Client: A tryptophan sits among aromatic residues near the end of my target, a pyrroloquinoline-quinone binding quinoprotein from Flavobacterium, or possibly one domain of it.

The target is: MKNIFLFLVLLGNILVQDKIPYDVTKVTTKKELNFYHTDKRGIKYKDVVYYVENDLNVITAYQQSGKLKWKVNFTEKFTSEVIGERKIRYINIDKDKLHVTYTKHDYFEIDLKTGKLFYWGSD

My starting minibinder, of 65 residues, is: QLSEKEKKLLEEFIQKYKKFGAQQDDPNFFKKIFKIVLELGFDPKNLTKSELKKAMIKYRDKYLQ

Modelled complex:
């Protein structure tokens, strides 16, 4: 009896819970975020949410349903010579690219459709 | 087709920019950017920051747009 009730409560929570994997209150329709000046974490653009997570080191593109479109983890791939904290500092969307400032002076572009990364270098 | 001299220049170019290229997702990045450097008339052994940026802009416009 007790185990069946707990199972049904857990199953009910799974079935009726909003399966959105990000904090919807931290999403903006503005096309830029400066993480020094906001607690916002995501940009909604053309029915996709580009959400910065994992202590400002991951960008995840979520479809409107919450389904994963792509993920970029900056801690795994980026520069052996880092000055300052390893964090995403600034993002903006322009011409269907996501421009990213990582650390202090490392500049990337991400293709909004594919998540493919292009590194411009540092200042 | 790259000449034997150009193949040697490509190998040297890859070694010089190895860390920079490792940050790119394109497995053919070096071959593509090297050809653009040559097309623009730049010397891959003595490529300036400005010349590299011009080549990078052309790479982005050609392959990432």
């Amino acid at each position: 009896m007790k185990n069946i009730f707990l199972f049904l409560v857990l199953l009910g929570n799974i079935l009726v819970q909003d399966k959105i994997p990000y904090d919807v209150t931290k999403v903006t329709t503005k096309k830029e975020l400066n993480f020094y000046h906001t607690d916002k974490r995501g940009i909604k653009y053309k029915d996709v949410v580009y959400y910065v997570e994992n202590d400002l080191n991951v960008i995840t593109a979520y479809q409107q349903s919450g389904k994963l479109k792509w993920k970029v983890n900056f801690t795994e791939k980026f520069t052996s010579e880092v000055i300052g904290e390893r964090k995403i500092r600034y993002i903006n969307i322009d011409k269907d690219k996501l421009h990213v400032t990582y650390t202090k002076h490392d500049y990337f572009e991400i293709d909004l459709k594919t998540g493919k990364l292009f590194y411009w270098g540092s200042d | 087709q790259l000449s034997e001299k150009e193949k040697k220049l490509l190998e040297e170019f890859i070694q010089k920019y190895k860390k920079f290229g490792a940050q790119q997702d394109d497995p053919n990045f070096f071959k593509k950017i090297f050809k653009i450097v040559l097309e623009l008339g730049f010397d891959p052994k003595n490529l300036t920051k400005s010349e590299l940026k011009k080549a990078m802009i052309k790479y982005r416009d050609k392959y990432l747009q």

Consultant: Every structure and binding effect here is computed rather than measured. Each round is compared with the incumbent, the best design so far.

Client: Does mutating the binder's aspartate 25 to isoleucine and leucine 64 to tyrosine help or hurt?

Consultant: It hurts predicted binding. Both are loop positions, but neither design has a reliable pose, so contacts cannot say why.

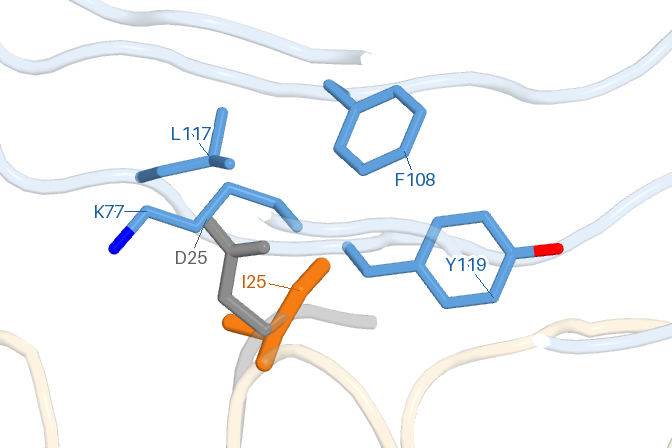
Aspartate 25 to isoleucine near target Lys77 and Leu117, old binder overlaid on the new pose, with the old side chain gray, the new orange and target residues blue. Each close-up shows one of several predicted models, with close polar atoms joined by dashes; the text goes by what most predictions agree on, which may be fewer bonds.

Client: Do phenylalanine 20 to tyrosine and aspartate 25 to asparagine make a better binder?

Consultant: No, a poorer one is predicted. The first helix gains a hydroxyl and the loop loses a charge, but their placement on the target is uncertain.

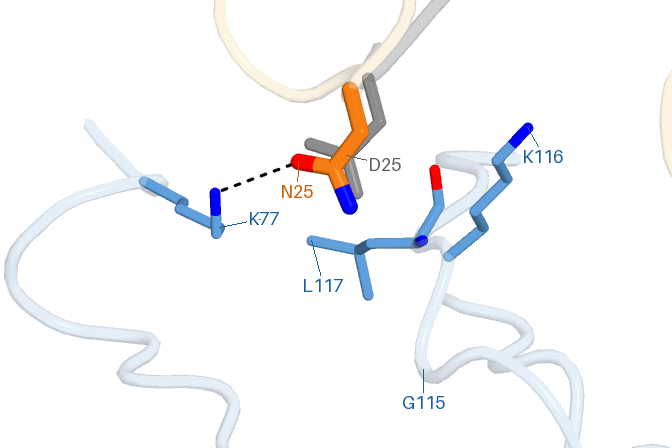
Aspartate 25 to asparagine, with target Lys77, Lys116 and Leu117.

Client: Does glutamine 24 to phenylalanine weaken or strengthen binding?

Consultant: It weakens computed binding. A polar loop residue becomes aromatic, with no trustworthy pose to explain the cost.

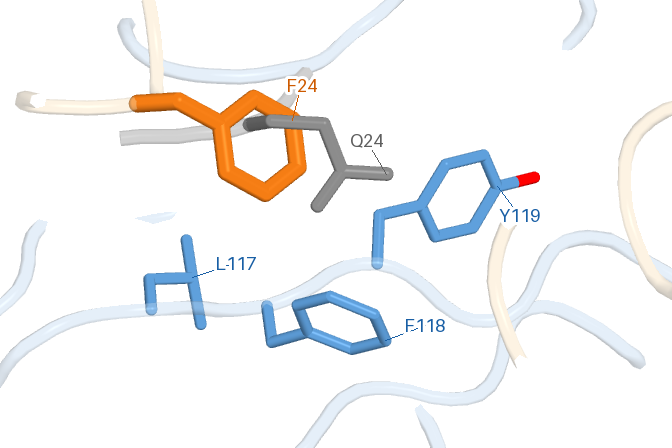
Glutamine 24 to phenylalanine, with target Leu117, Phe118 and Tyr119.

Client: Would skipping arginine 60 to lysine mean missing a better binder?

Consultant: No, it is expected to bind about the same. The third helix keeps its charge, and the pose stays unresolved.

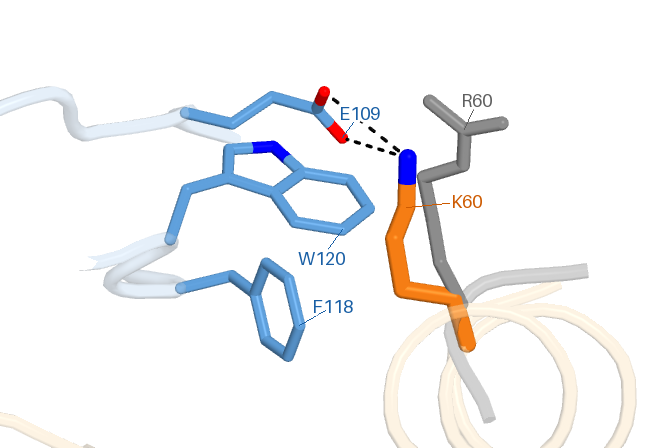
Arginine 60 to lysine, with target Glu109, Phe118 and Trp120.

Client: Do phenylalanine 20 to methionine and leucine 64 to tyrosine help or hurt?

Consultant: Neither, by prediction. The mutations could be neutral or could cancel, and there are no dependable contacts to consult.

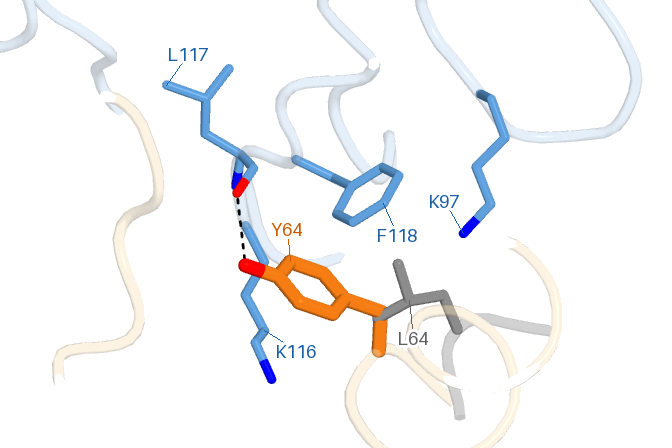
Leucine 64 to tyrosine, with target Lys97 and Phe118.

Client: Is the version with aspartate 25 to leucine and methionine 56 to isoleucine a better binder?

Consultant: No, it is modelled as poorer. The loop and third helix change together without settling the pose, so neither can be blamed alone.

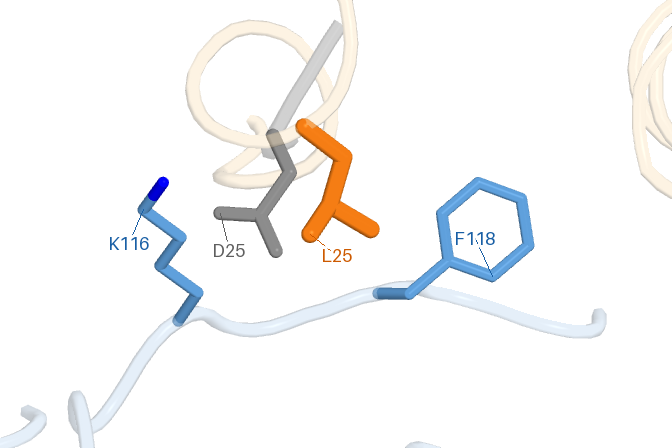
Aspartate 25 to leucine near target Lys116 and Phe118, old binder overlaid on the new pose.

Client: Does tyrosine 59 to phenylalanine weaken or strengthen binding?

Consultant: It weakens predicted binding. The third helix loses a hydroxyl whose partner, if any, is unknown. The starting design remains the incumbent.

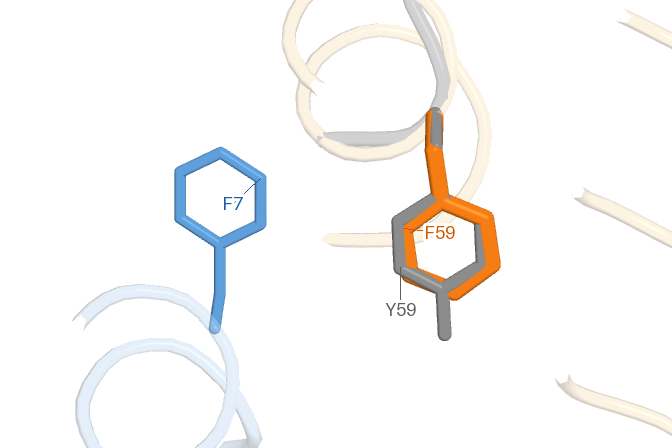
Tyrosine 59 to phenylalanine near target Phe7, old binder overlaid on the new pose.

Client: Would skipping glutamine 23 to arginine mean missing a better binder?

Consultant: Yes, keep it: predicted binding is far better, and it becomes the incumbent. Where glutamine gave no clear placement, Arg23 reaches from the first helix to form salt bridges with target Glu81 and Asp106. It lies against the target's Lys77, Phe78 and Tyr119, and hydrogen bonds to Tyr119 and the Lys77 backbone. A long, positive side chain probably anchors the binder by suiting both the aromatic and the acidic neighbours.

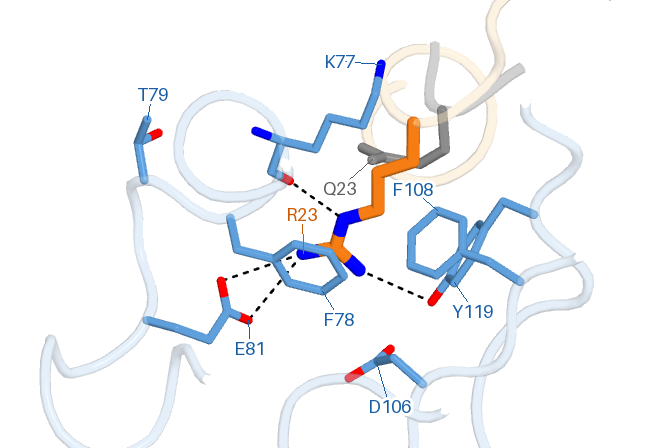
Glutamine 23 to arginine, with target Phe78, Glu81, Asp106 and Tyr119.

Client: Do isoleucine 57 to tyrosine and leucine 64 to glutamate help or hurt?

Consultant: They hurt badly in the prediction. In the incumbent, third-helix Ile57 rests on target Trp120, while Leu64 touches target Phe118 and hydrogen bonds through its backbone to target Lys97. The variant loses its defined pose. Bulk at 57 or charge at 64 could be responsible.

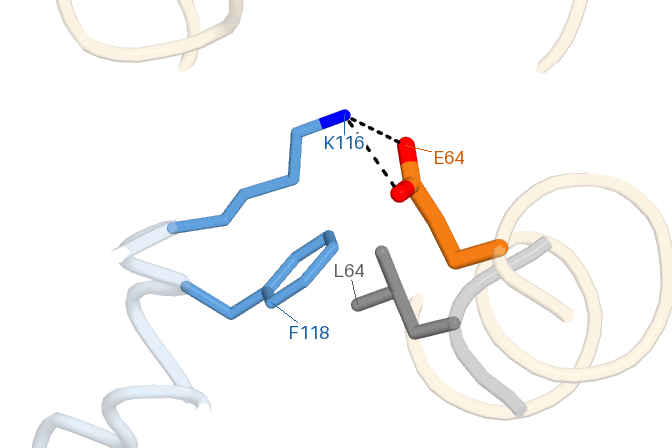
Leucine 64 to glutamate, with target Lys116 and Phe118.

Client: Does methionine 56 to arginine make a better binder?

Consultant: No, a far poorer one is predicted. Methionine nestles against target Phe118 and Trp120, whereas arginine leaves no credible pose. Burying a charge against those rings is probably costly.

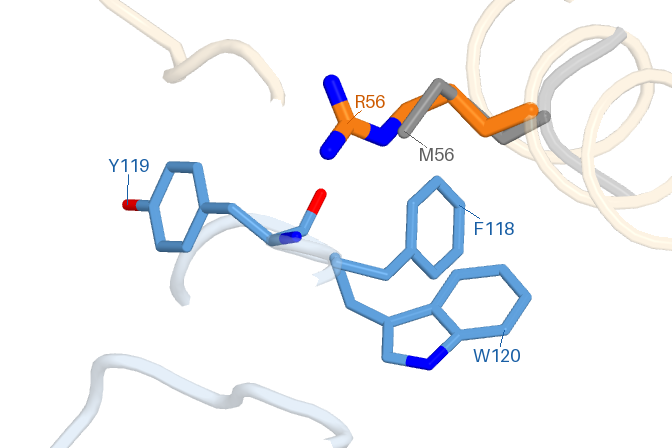
Methionine 56 to arginine near target Phe118 and Trp120, variant overlaid on the earlier pose.

Client: Does methionine 56 to phenylalanine weaken or strengthen binding?

Consultant: It weakens modelled binding. The new ring still meets target Phe118 and Trp120, and binder Gln24 gains contact with Phe118. However, binder Arg60 loses its contact with Phe118, and binder Asp25 loses its hydrogen bond to the target's Leu117 backbone. The rigid ring may nudge the interface out of alignment.

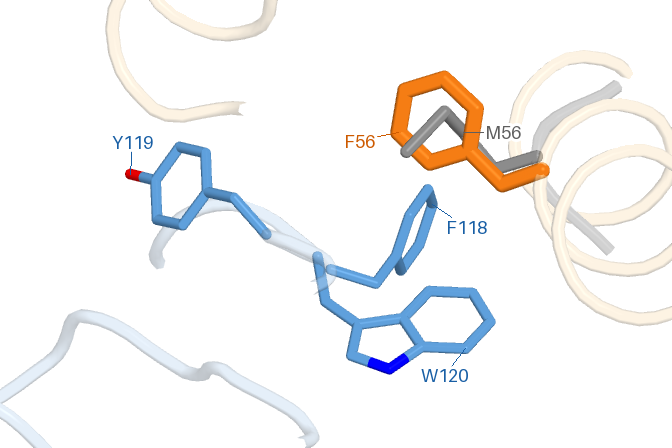
Methionine 56 to phenylalanine, with target Phe118 and Trp120.

Client: If I pass over methionine 56 to leucine, do I miss a better binder?

Consultant: Yes, it is predicted to bind better and becomes the incumbent, alongside Arg23. Leucine touches target Phe118 and Trp120 just as methionine does, so the partners alone do not explain the gain. A compact, less flexible aliphatic side chain may fit them more neatly.

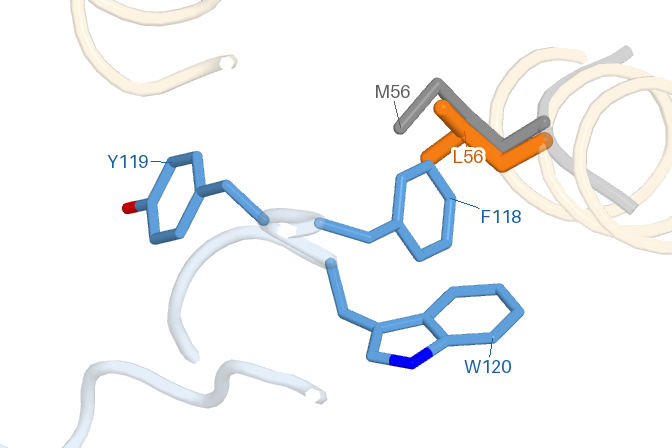
Methionine 56 to leucine, with target Phe118 and Trp120.

Client: Does aspartate 25 to valine help or hurt?

Consultant: It hurts computed binding severely. Asp25 forms a salt bridge with target Lys77, touches target Leu117 and hydrogen bonds to its backbone. Valine's side chain can make neither polar interaction, which may be why the pose becomes uncertain.

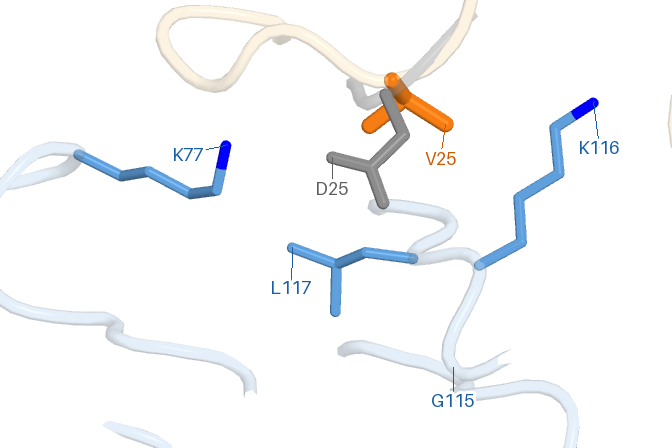
Aspartate 25 to valine near target Lys77 and Leu117, variant overlaid on the earlier pose.

Client: Do arginine 23 to glutamine and aspartate 25 to glutamate give a better binder?

Consultant: No, it is predicted to be far poorer, with no reliable placement. Glutamine lacks the charge that pairs with target Glu81 and Asp106, and glutamate may be too long for the hydrogen bond to the target's Leu117 backbone. Their effects cannot be separated here.

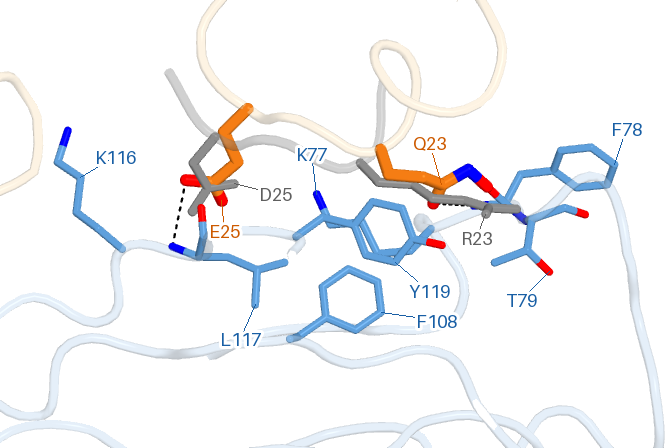
Arginine 23 to glutamine and aspartate 25 to glutamate, with target Lys77, Phe78, Leu117 and Tyr119.

Client: Does aspartate 26 to serine weaken or strengthen binding?

Consultant: It greatly weakens predicted binding and unsettles the pose. Asp26 has no lasting contact with the target, so the interface offers no explanation. It may help shape the binder's own loop.

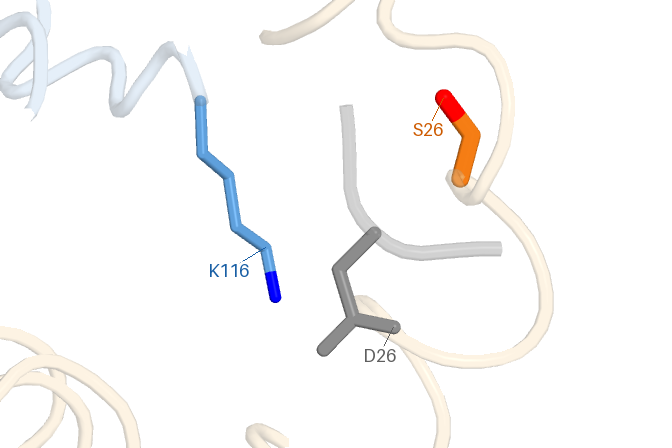
Aspartate 26 to serine near target Lys116, variant overlaid on the earlier pose.

Client: Would skipping arginine 23 to glutamine with isoleucine 57 to methionine mean missing a better binder?

Consultant: No, drop it: expected binding falls sharply. Position 57 still touches target Trp120, and Gln23 still touches target Lys77, Phe78 and Tyr119. Yet arginine's salt bridges, hydrogen bonds and contact with target Phe108 are gone. That loss is the likelier cause, though methionine may contribute.

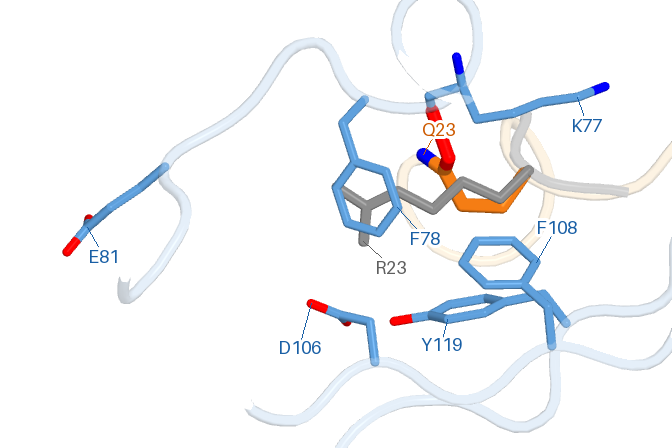
Arginine 23 to glutamine, with target Glu81, Asp106, Phe108 and Tyr119.

Client: Do aspartate 25 to serine and isoleucine 57 to lysine help or hurt?

Consultant: They help predicted binding, and both are kept. Ser25 gives up the salt bridge to target Lys77 but retains the contact and hydrogen bond with target Leu117. It adds a backbone-to-backbone hydrogen bond there and touches target Lys116, perhaps because a smaller residue lets the loop approach that strand. Lys57, like isoleucine, lies against target Trp120, plausibly through its long carbon chain. Neither mutation can take the credit alone.

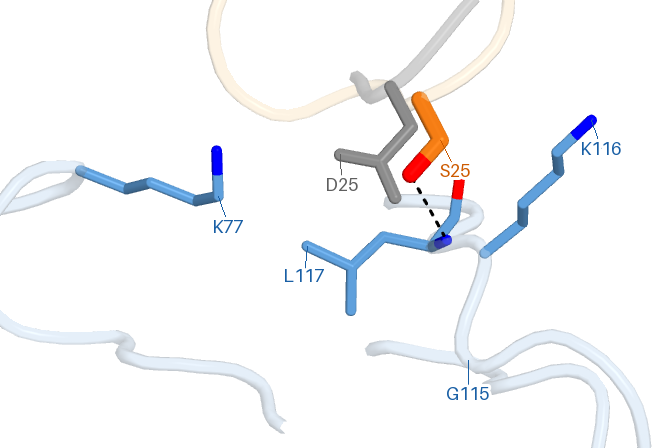
Aspartate 25 to serine, with target Lys77, Lys116 and Leu117.

Client: Which design is best overall?

Consultant: The one combining glutamine 23 to arginine, aspartate 25 to serine, methionine 56 to leucine and isoleucine 57 to lysine. Its interface is confidently modelled, and its predicted binding is far better than the start's.

Its sequence is: QLSEKEKKLLEEFIQKYKKFGARQSDPNFFKKIFKIVLELGFDPKNLTKSELKKALKKYRDKYLQ

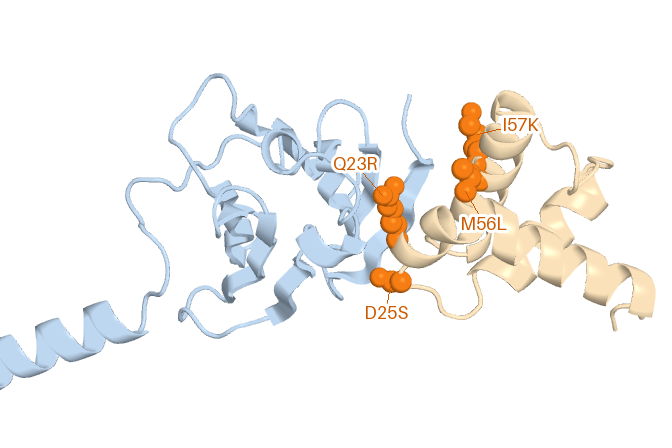
The whole final complex, target pale blue and binder pale orange, with side chains that differ from the start as orange spheres.

Client: So what does this target want from a binder?

Consultant: Above all, the predictions favor arginine at binder position 23, pairing with target Glu81 amid Phe78, Phe108 and Tyr119. They also favor a loop that hydrogen bonds to the target's backbone, through Gln24 to target Tyr119 and a small polar residue at 25 to target Leu117, with binder Asp26 retained.

The target's aromatic strand should be covered. Binder Phe20 meets Tyr119 and Trp120, a compact aliphatic Leu56 spans Phe118 and Trp120, Lys57 lies on Trp120, and Tyr59 and Leu64 meet Phe118. Binder Lys53 and Arg60 add salt bridges to target Asp123 and Glu109 respectively, though no round isolates those bridges.

The predictions argue against giving up Arg23 or Asp26, putting a hydrophobic residue such as valine at 25, or placing arginine or phenylalanine at 56.